Client: What stands out about the site on this target, a bacterial protein of the nuclear transport factor 2 family?

Consultant: A phenylalanine in one of its loops, set between a proline and a pair of glycines. It offers a binder an aromatic ring with accessible backbone right beside it.

Client: These are the starting sequences.

Target: MLLGTLTVGATTGNVGKSEVAELIERAKVSEVVFIQGDMRRYLSLITHSDDYTLMAPFGGEPRRGFDASSARLEKLSHFFRGGDGTVEVVETYASEGMAVLAMIARLRGKVGGLPEQDWPLRITQVYRRDAPGWRVVHRHADLLLGGISLEQAAALARG

Starting minibinder, 94 residues: GLEEFKRLIREIIRKLEKSDAPEAQRAVRILRRLLELDYDPSSPSFQWGQQFRFENENGEIVRVLLLLVVDPKRNDKRAYLIEDPEEIDLMDEM

Predicted complex (target, then binder):
């Protein structure tokens, strides 16, 4: 007798959990491969919706759409280098048509002309279910994992 | 160290204060307040990215990204002003 012949209820009950677990794994790997500059692997793990929006960790206006043109991917693949890190999923909220991942990415790598450094990101990433699968519709990230004092926050907020 | 960090901030201030633009003046005010903070070795790590977008005297829209990296435990204190539009555009994908 195989343990894989578990009761029908146990096996059937994991279908939605298995799909969410796969989404989580792809999200976690995508953070690391992105900062490595591996844009082919990144796009094998992440598909963006046509109405995708991004609130980047450096402020500014929200961005709309993800430019997956060869020219853009070439630039991105050289801009992010030498990356590694870990990703912790803080919480997952999932329904039939939408999923939200709250994550902490503790990344390290070289970005543009900057030296190798830590890039600690707090991330909210929102997915919508489309046939044939899940697309990212929104990403919001910041660099505030270490926190800041009230005095530091006030200094940064005042203009 | 701390003195080098403050020197880098003052250099960024000197560059930005040449502009009369409100967003450049706002960035300078933020940087001056950062010079007044204590950077106790026991303080937590601190990272901050902020973009400023303003019209220069020639009517051109410029965008700059101020990045602060403070890790007192590793004696790592850095400030960067990123002015290249393409670099900022690529960083935004993070």
């Amino acid at each position: 007798m195989l343990l894989g012949t578990l009761t029908v209820g146990a096996t059937t009950g994991n279908v939605g959990k298995s799909e969410v677990a796969e989404l989580i794994e792809r999200a976690k790997v995508s953070e690391v491969v992105f900062i490595q500059g591996d844009m082919r692997r990144y796009l094998s793990l992440i598909t963006h919706s046509d109405d995708y929006t991004l609130m980047a960790p450096f402020g500014g206006e929200p961005r709309r759409g993800f430019d997956a043109s060869s020219a853009r991917l070439e630039k991105l693949s050289h801009f992010f280098r030498g990356g590694d890190g870990t990703v912790e999923v803080v919480e997952t909220y999932a329904s039939e048509g939408m999923a939200v991942l709250a994550m902490i990415a503790r990344l390290r790598g070289k970005v543009g002309g900057l030296p190798e450094q830590d890039w600690p990101l707090r991330i909210t990433q929102v997915y919508r279910r489309d046939a044939p699968g899940w697309r990212v519709v929104h990403r919001h990230a910041d660099l505030l994992l270490g926190g800041i004092s009230l005095e530091q926050a006030a200094a940064l907020a005042r203009g | 160290g701390l003195e080098e960090f403050k020197r880098l901030i003052r250099e960024i201030i000197r560059k930005l204060e040449k502009s009369d633009a409100p967003e450049a003046q706002r960035a300078v005010r933020i940087l001056r307040r950062l010079l007044e903070l204590d950077y106790d070795p026991s303080s937590p790590s601190f990272q901050w990215g902020q973009q400023f977008r303003f019209e220069n005297e020639n009517g051109e829209i410029v965008r700059v990204l101020l990045l602060l990296v403070v890790d007192p435990k590793r004696n790592d204190k850095r400030a960067y002003l990123i002015e290249d539009p393409e670099e900022i555009d690529l960083m935004d994908e993070m």

Consultant: Every structure and binding outcome we discuss is computed, not measured. Each design is compared with the current lead, which at first is your starting binder.

Client: Suppose Q51K is present. Does the binder hold the target less well?

Consultant: Yes, it is predicted to be a poorer binder. The binder's Gln51, in its first strand, lies along that target loop, touching Phe58, Gly59 and Gly60 and hydrogen bonding to the backbone of Phe58 and Gly59. Lysine keeps the bond to Gly59 but loses the backbone pairing with Phe58 and the contact with Gly60. A neutral amide probably fits this backbone better than a long, charged side chain.

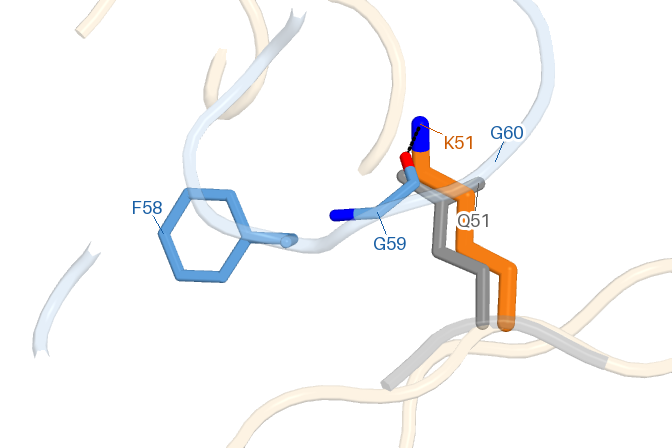
Q51K beside target Phe58, Gly59 and Gly60, with the old side chain in gray, the new one in orange and target residues in blue. Dashes in these pictures mark polar contacts in a single prediction; only those that persist from model to model count as bonds in the text.

Client: How does Q50N stack up against the current lead?

Consultant: Roughly level, by prediction. The binder's Gln50 only grazes target Phe58, and the shorter asparagine just brushes Phe58, Gly59 and Gly60. Neither amide makes a firm contact, so little seems to be at stake. The lead keeps Gln50.

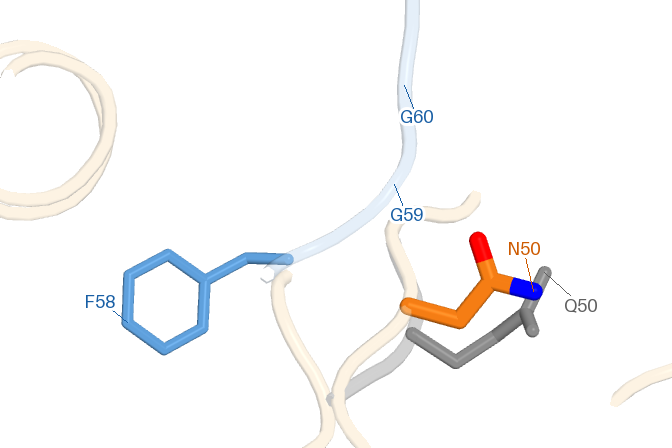
Q50N with target Phe58, Gly59 and Gly60.

Client: I would like to know how E87A compares in affinity.

Consultant: Its computed affinity closely matches the lead's. Glu87, in the binder's third helix, rests against target Phe79, and so does alanine. That suggests the contact needs only the base of the side chain, and not the carboxylate. The substitution is not carried forward.

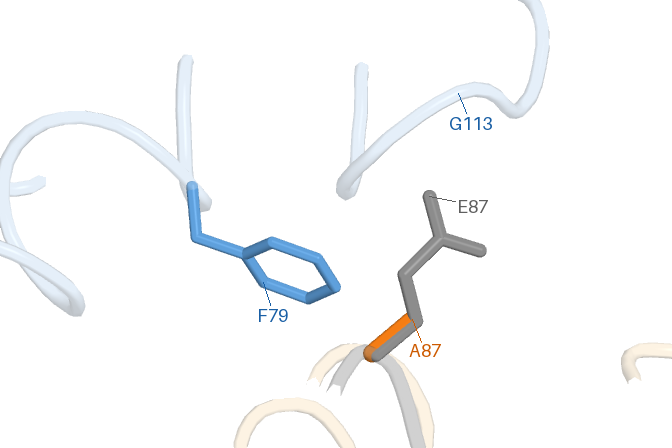
E87A with target Phe79 and Gly113.

Client: Does V69M weaken binding?

Consultant: Yes, in the model it does. Val69, in the binder's second strand, hardly reaches target Gln117, whereas methionine extends to Trp119. Some neighbors gain contacts too, but the binder's Gln47 and Arg78 lose their hydrogen bonds to target Asp118 and Gln117, and its Leu34 leaves target Leu156. Fitting in the longer side chain may cost more than the new packing returns.

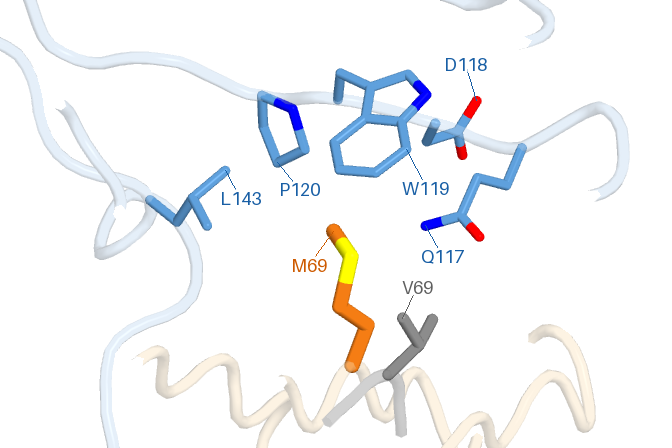
V69M with target Gln117, Asp118, Trp119, Pro120 and Leu143.

Client: How would binding shift if the binder took on F46I?

Consultant: It is expected to weaken. Phe46, in the binder's first strand, sits against target Ile148 and Gln152, while isoleucine only skims Ile148. The binder's Leu37 and Trp48 also lose hold of Glu151 and Leu156 in the target's last helix. Isoleucine is hydrophobic too, but it apparently lacks the reach and broad face of the ring.

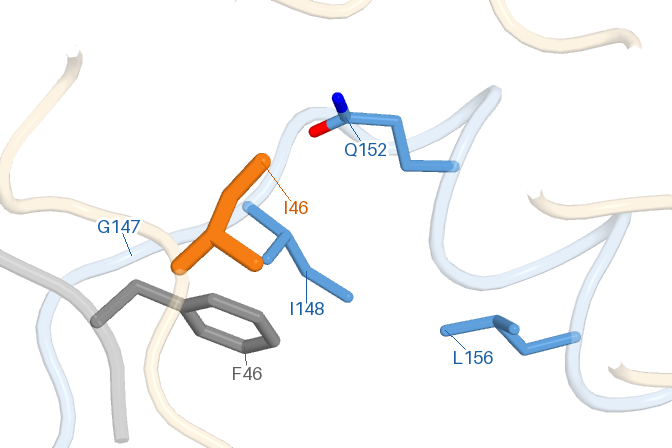
F46I with target Gly147, Ile148, Gln152 and Leu156.

Client: Suppose the binder carries M91L. Is it then a poorer binder?

Consultant: No, it is predicted to be about as good as before. Met91, in the binder's third helix, meets target Phe58, Phe79 and Val111. Leucine keeps both phenylalanines but misses Val111, and the binder's Asp92 loses its salt bridge to target Arg63. Covering those rings with a nonpolar side chain seems to be what counts. Met91 stays.

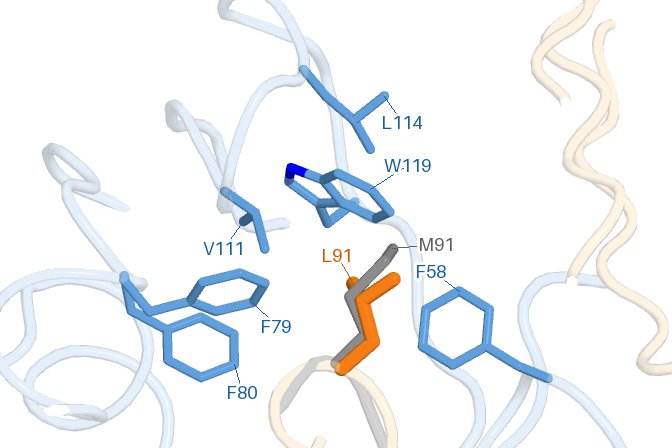
M91L with target Phe58, Phe79, Phe80, Val111, Leu114 and Trp119.

Client: Where does R26Y stand against the current lead?

Consultant: Behind it in predicted binding. Arg26, in the binder's second helix, touches Gly159, the last residue of the target chain. Tyrosine touches it too, though farther off the binder's Tyr80 loses target Pro115. The local contacts do not explain the drop. Possibly a positive charge suits the carboxylate at the end of the modelled chain.

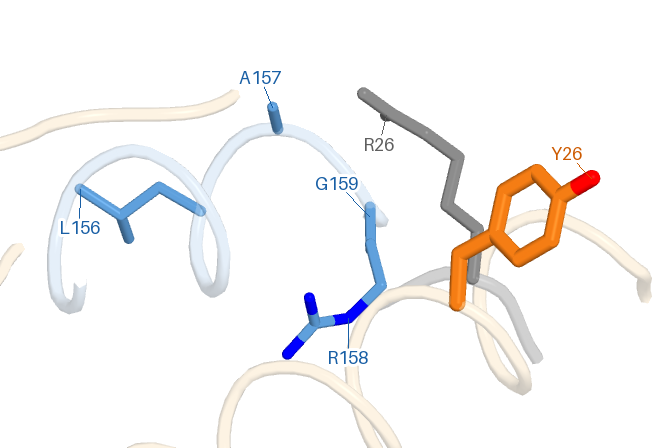
R26Y with target Leu156, Ala157, Arg158 and Gly159.

Client: Tell me how L8A compares in affinity for the target.

Consultant: It is predicted to outperform the current lead, so it becomes the new one. Position 8 is in the binder's first helix, and neither leucine nor alanine has a lasting contact with the target, so contacts cannot account for the gain. Alanine favors helices and might let the binder settle differently, but that is conjecture. L8A is carried forward.

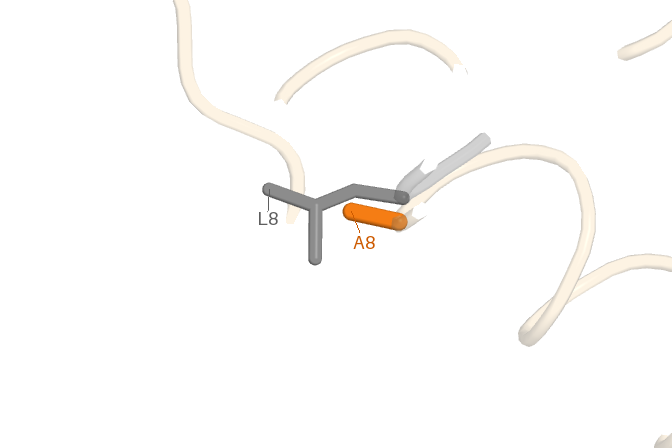
L8A, with no target residue near enough to be drawn.

Client: On that background, does R26I weaken binding?

Consultant: Yes, according to the prediction. The binder's Arg26 reaches target Gly159, but isoleucine makes no consistent target contact. Elsewhere contacts shuffle, with the binder's Trp48 leaving target Leu144 and its Gln51 trading packing against Gly59 and Gly60 for Phe58. Tyrosine keeps the Gly159 contact and isoleucine loses it, yet both fall behind, so their shared lack of charge is a plausible cause. Arg26 stays.

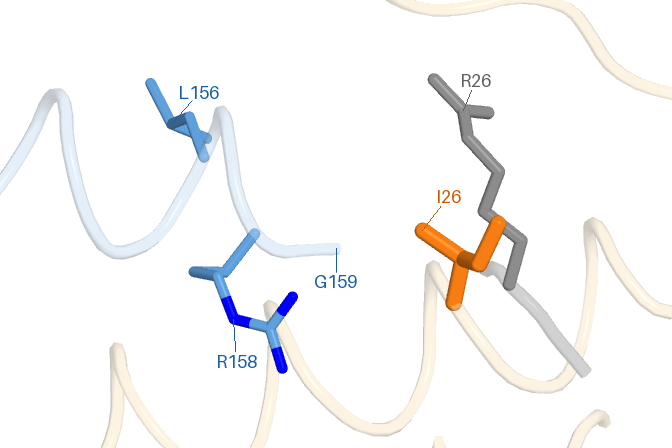
R26I with target Leu156, Arg158 and Gly159.

Client: What would M94Y do to binding?

Consultant: The model indicates that it would strengthen. The binder's last residue, Met94, nestles among target Pro57, Phe58, Phe80 and Trp119, with its backbone hydrogen bonded to Arg139. Tyrosine keeps that bond and both phenylalanines, and exchanges Pro57 and Trp119 for Phe34 and Leu121. A ring probably fills this aromatic pocket better than a flexible chain.

A few contacts fade elsewhere, but the binder's Gln47 gains a backbone pairing with target Leu143, and its Pro44 meets Ile148. The current lead is now L8A+M94Y.

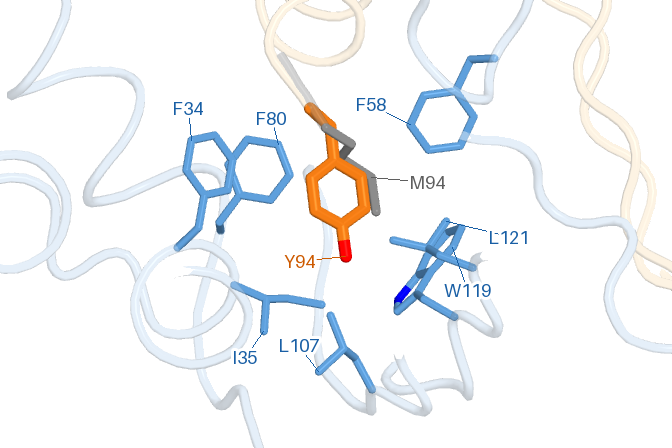
M94Y with target Phe34, Ile35, Phe58, Phe80, Leu107, Trp119 and Leu121.

Client: Suppose I30F is added. Would binding be poorer?

Consultant: Yes, far poorer by prediction. Ile30, in the binder's second helix, lies against target Leu156 and Gly159. Phenylalanine touches Ala155 and Leu156 instead, while the binder's Arg33, Leu34 and Leu37 lose their contacts with target Ala155, Leu156 and Glu151, respectively. The ring seems too bulky for the gap, and may wedge the two helices apart.

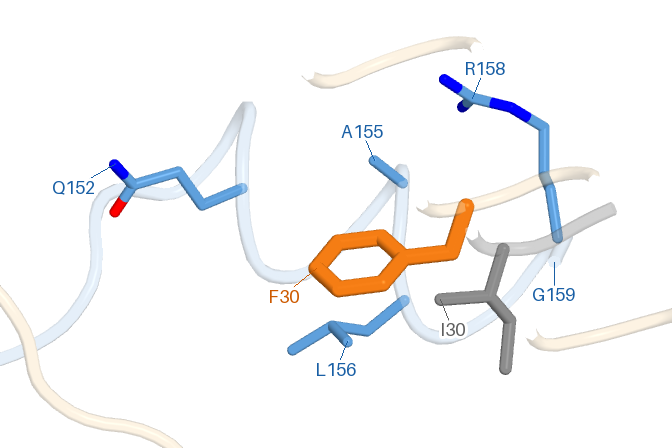
I30F with target Gln152, Ala155, Leu156, Arg158 and Gly159.

Client: How does Q51L measure up to the current lead?

Consultant: Its modelled binding is well behind. In the lead, the binder's Gln51 hydrogen bonds to the backbone of target Phe58 and Gly59. Leucine loses those bonds and touches only Gly60, and the binder's Pro44 slips off target Ile148. Together with the lysine design, this suggests the loop needs a hydrogen-bonding partner, which lysine partly supplies and leucine's side chain cannot.

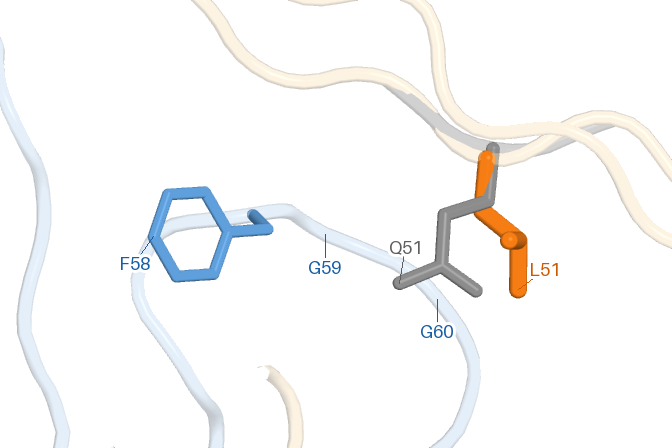
Q51L with target Phe58, Gly59 and Gly60.

Client: I would like the same comparison for Q47R.

Consultant: Its predicted affinity is close to the lead's. Gln47, in the binder's first strand, hydrogen bonds to target Gln117 and the backbone of Asp118, and pairs backbone to backbone with Leu143. Arginine gives all that up and leans on Pro120. Meanwhile the binder's Pro44 swaps its contact with target Ile148 for a backbone hydrogen bond to Gln152. These gains may offset the losses, though the contacts do not fully explain the tie. Gln47 stays.

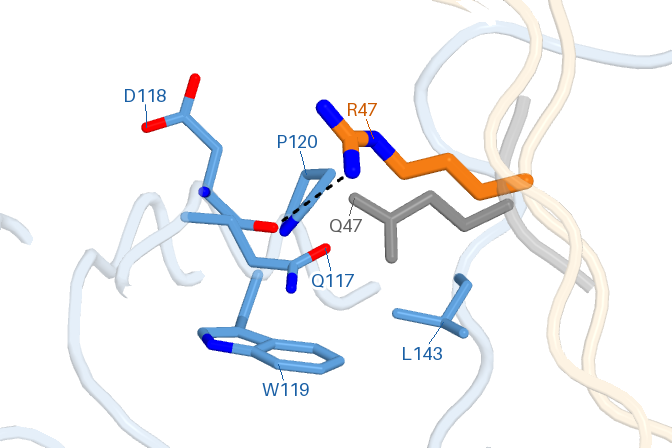
Q47R with target Gln117, Asp118, Trp119, Pro120 and Leu143.

Client: Does S43F weaken binding?

Consultant: Yes, and the predicted loss is large. Ser43, in a binder loop, only brushes target Gln152. Phenylalanine does little more, grazing Ser149 and Gln152, and the binder's Gln47 loses its backbone pairing with target Leu143. That pairing also disappears in Q47R at no evident cost, so it is unlikely to be the whole reason. A large ring may distort the loop while finding nowhere to bury itself.

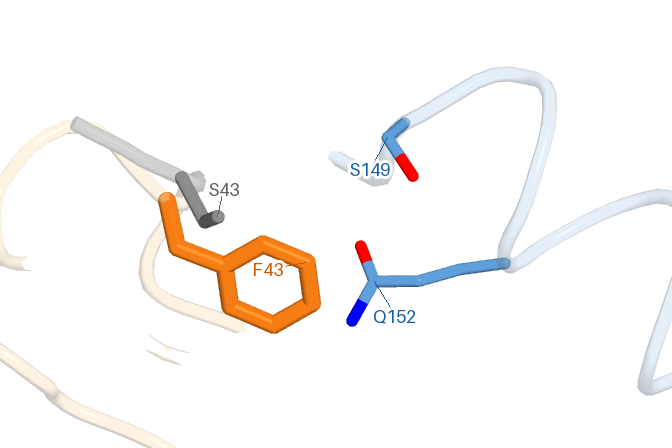
S43F with target Ser149 and Gln152.

Client: How would binding shift with Q50K?

Consultant: It would likely weaken, going by the model. The binder's Gln50 is in glancing contact with target Phe58 and Leu156, and lysine only with Phe58. So small a change hardly explains the result. Since asparagine is tolerated in the earlier design, a positive charge may be unwelcome near these nonpolar residues.

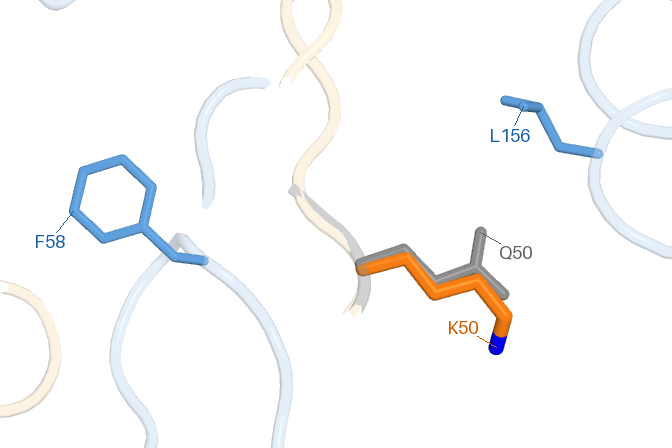
Q50K with target Phe58 and Leu156.

Client: Which design is best overall?

Consultant: L8A+M94Y. It is predicted to bind far better than the start, and its interface is modelled with confidence.

Final sequence: GLEEFKRAIREIIRKLEKSDAPEAQRAVRILRRLLELDYDPSSPSFQWGQQFRFENENGEIVRVLLLLVVDPKRNDKRAYLIEDPEEIDLMDEY

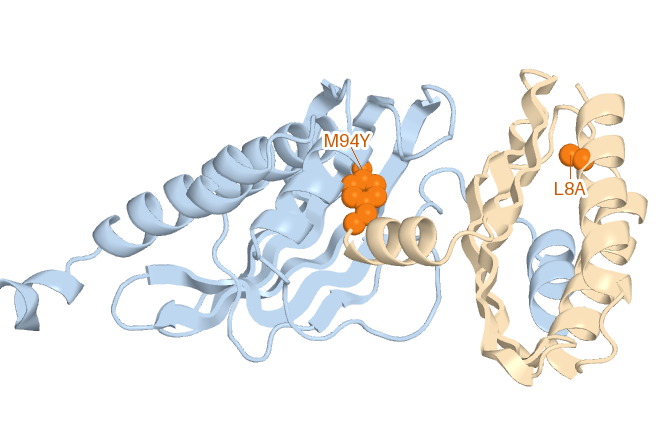
The whole final complex, with the target in pale blue, the binder in pale orange and the side chains that differ from the start as orange spheres.

Client: So what does this target want from a binder?

Consultant: The predictions favor an aromatic side chain at binder position 94, among target Phe34, Phe58, Phe80 and Leu121, and methionine or leucine at 91 against Phe58 and Phe79. Nearby, the binder's Glu86, Asp89 and Glu93 form salt bridges with target Lys75, Arg63 and Arg72, although no design tests them.

Along the binder's first strand, they favor glutamine at 51 to bond with the target's Phe58 loop, a ring at 46 against Ile148 and Gln152, and a neutral amide at 50. Facing the end of the target chain, they favor a compact hydrophobe at 30 and arginine at 26. Alanine is preferred at 8 for reasons unclear, while 47 and 87 tolerate the replacements tried.

They argue against extra bulk at binder positions 30, 43 and 69, lysine at 50 or 51, and removing the charge at 26. Above all, avoid phenylalanine at 30 or 43 and leucine at 51, which bring the largest predicted losses.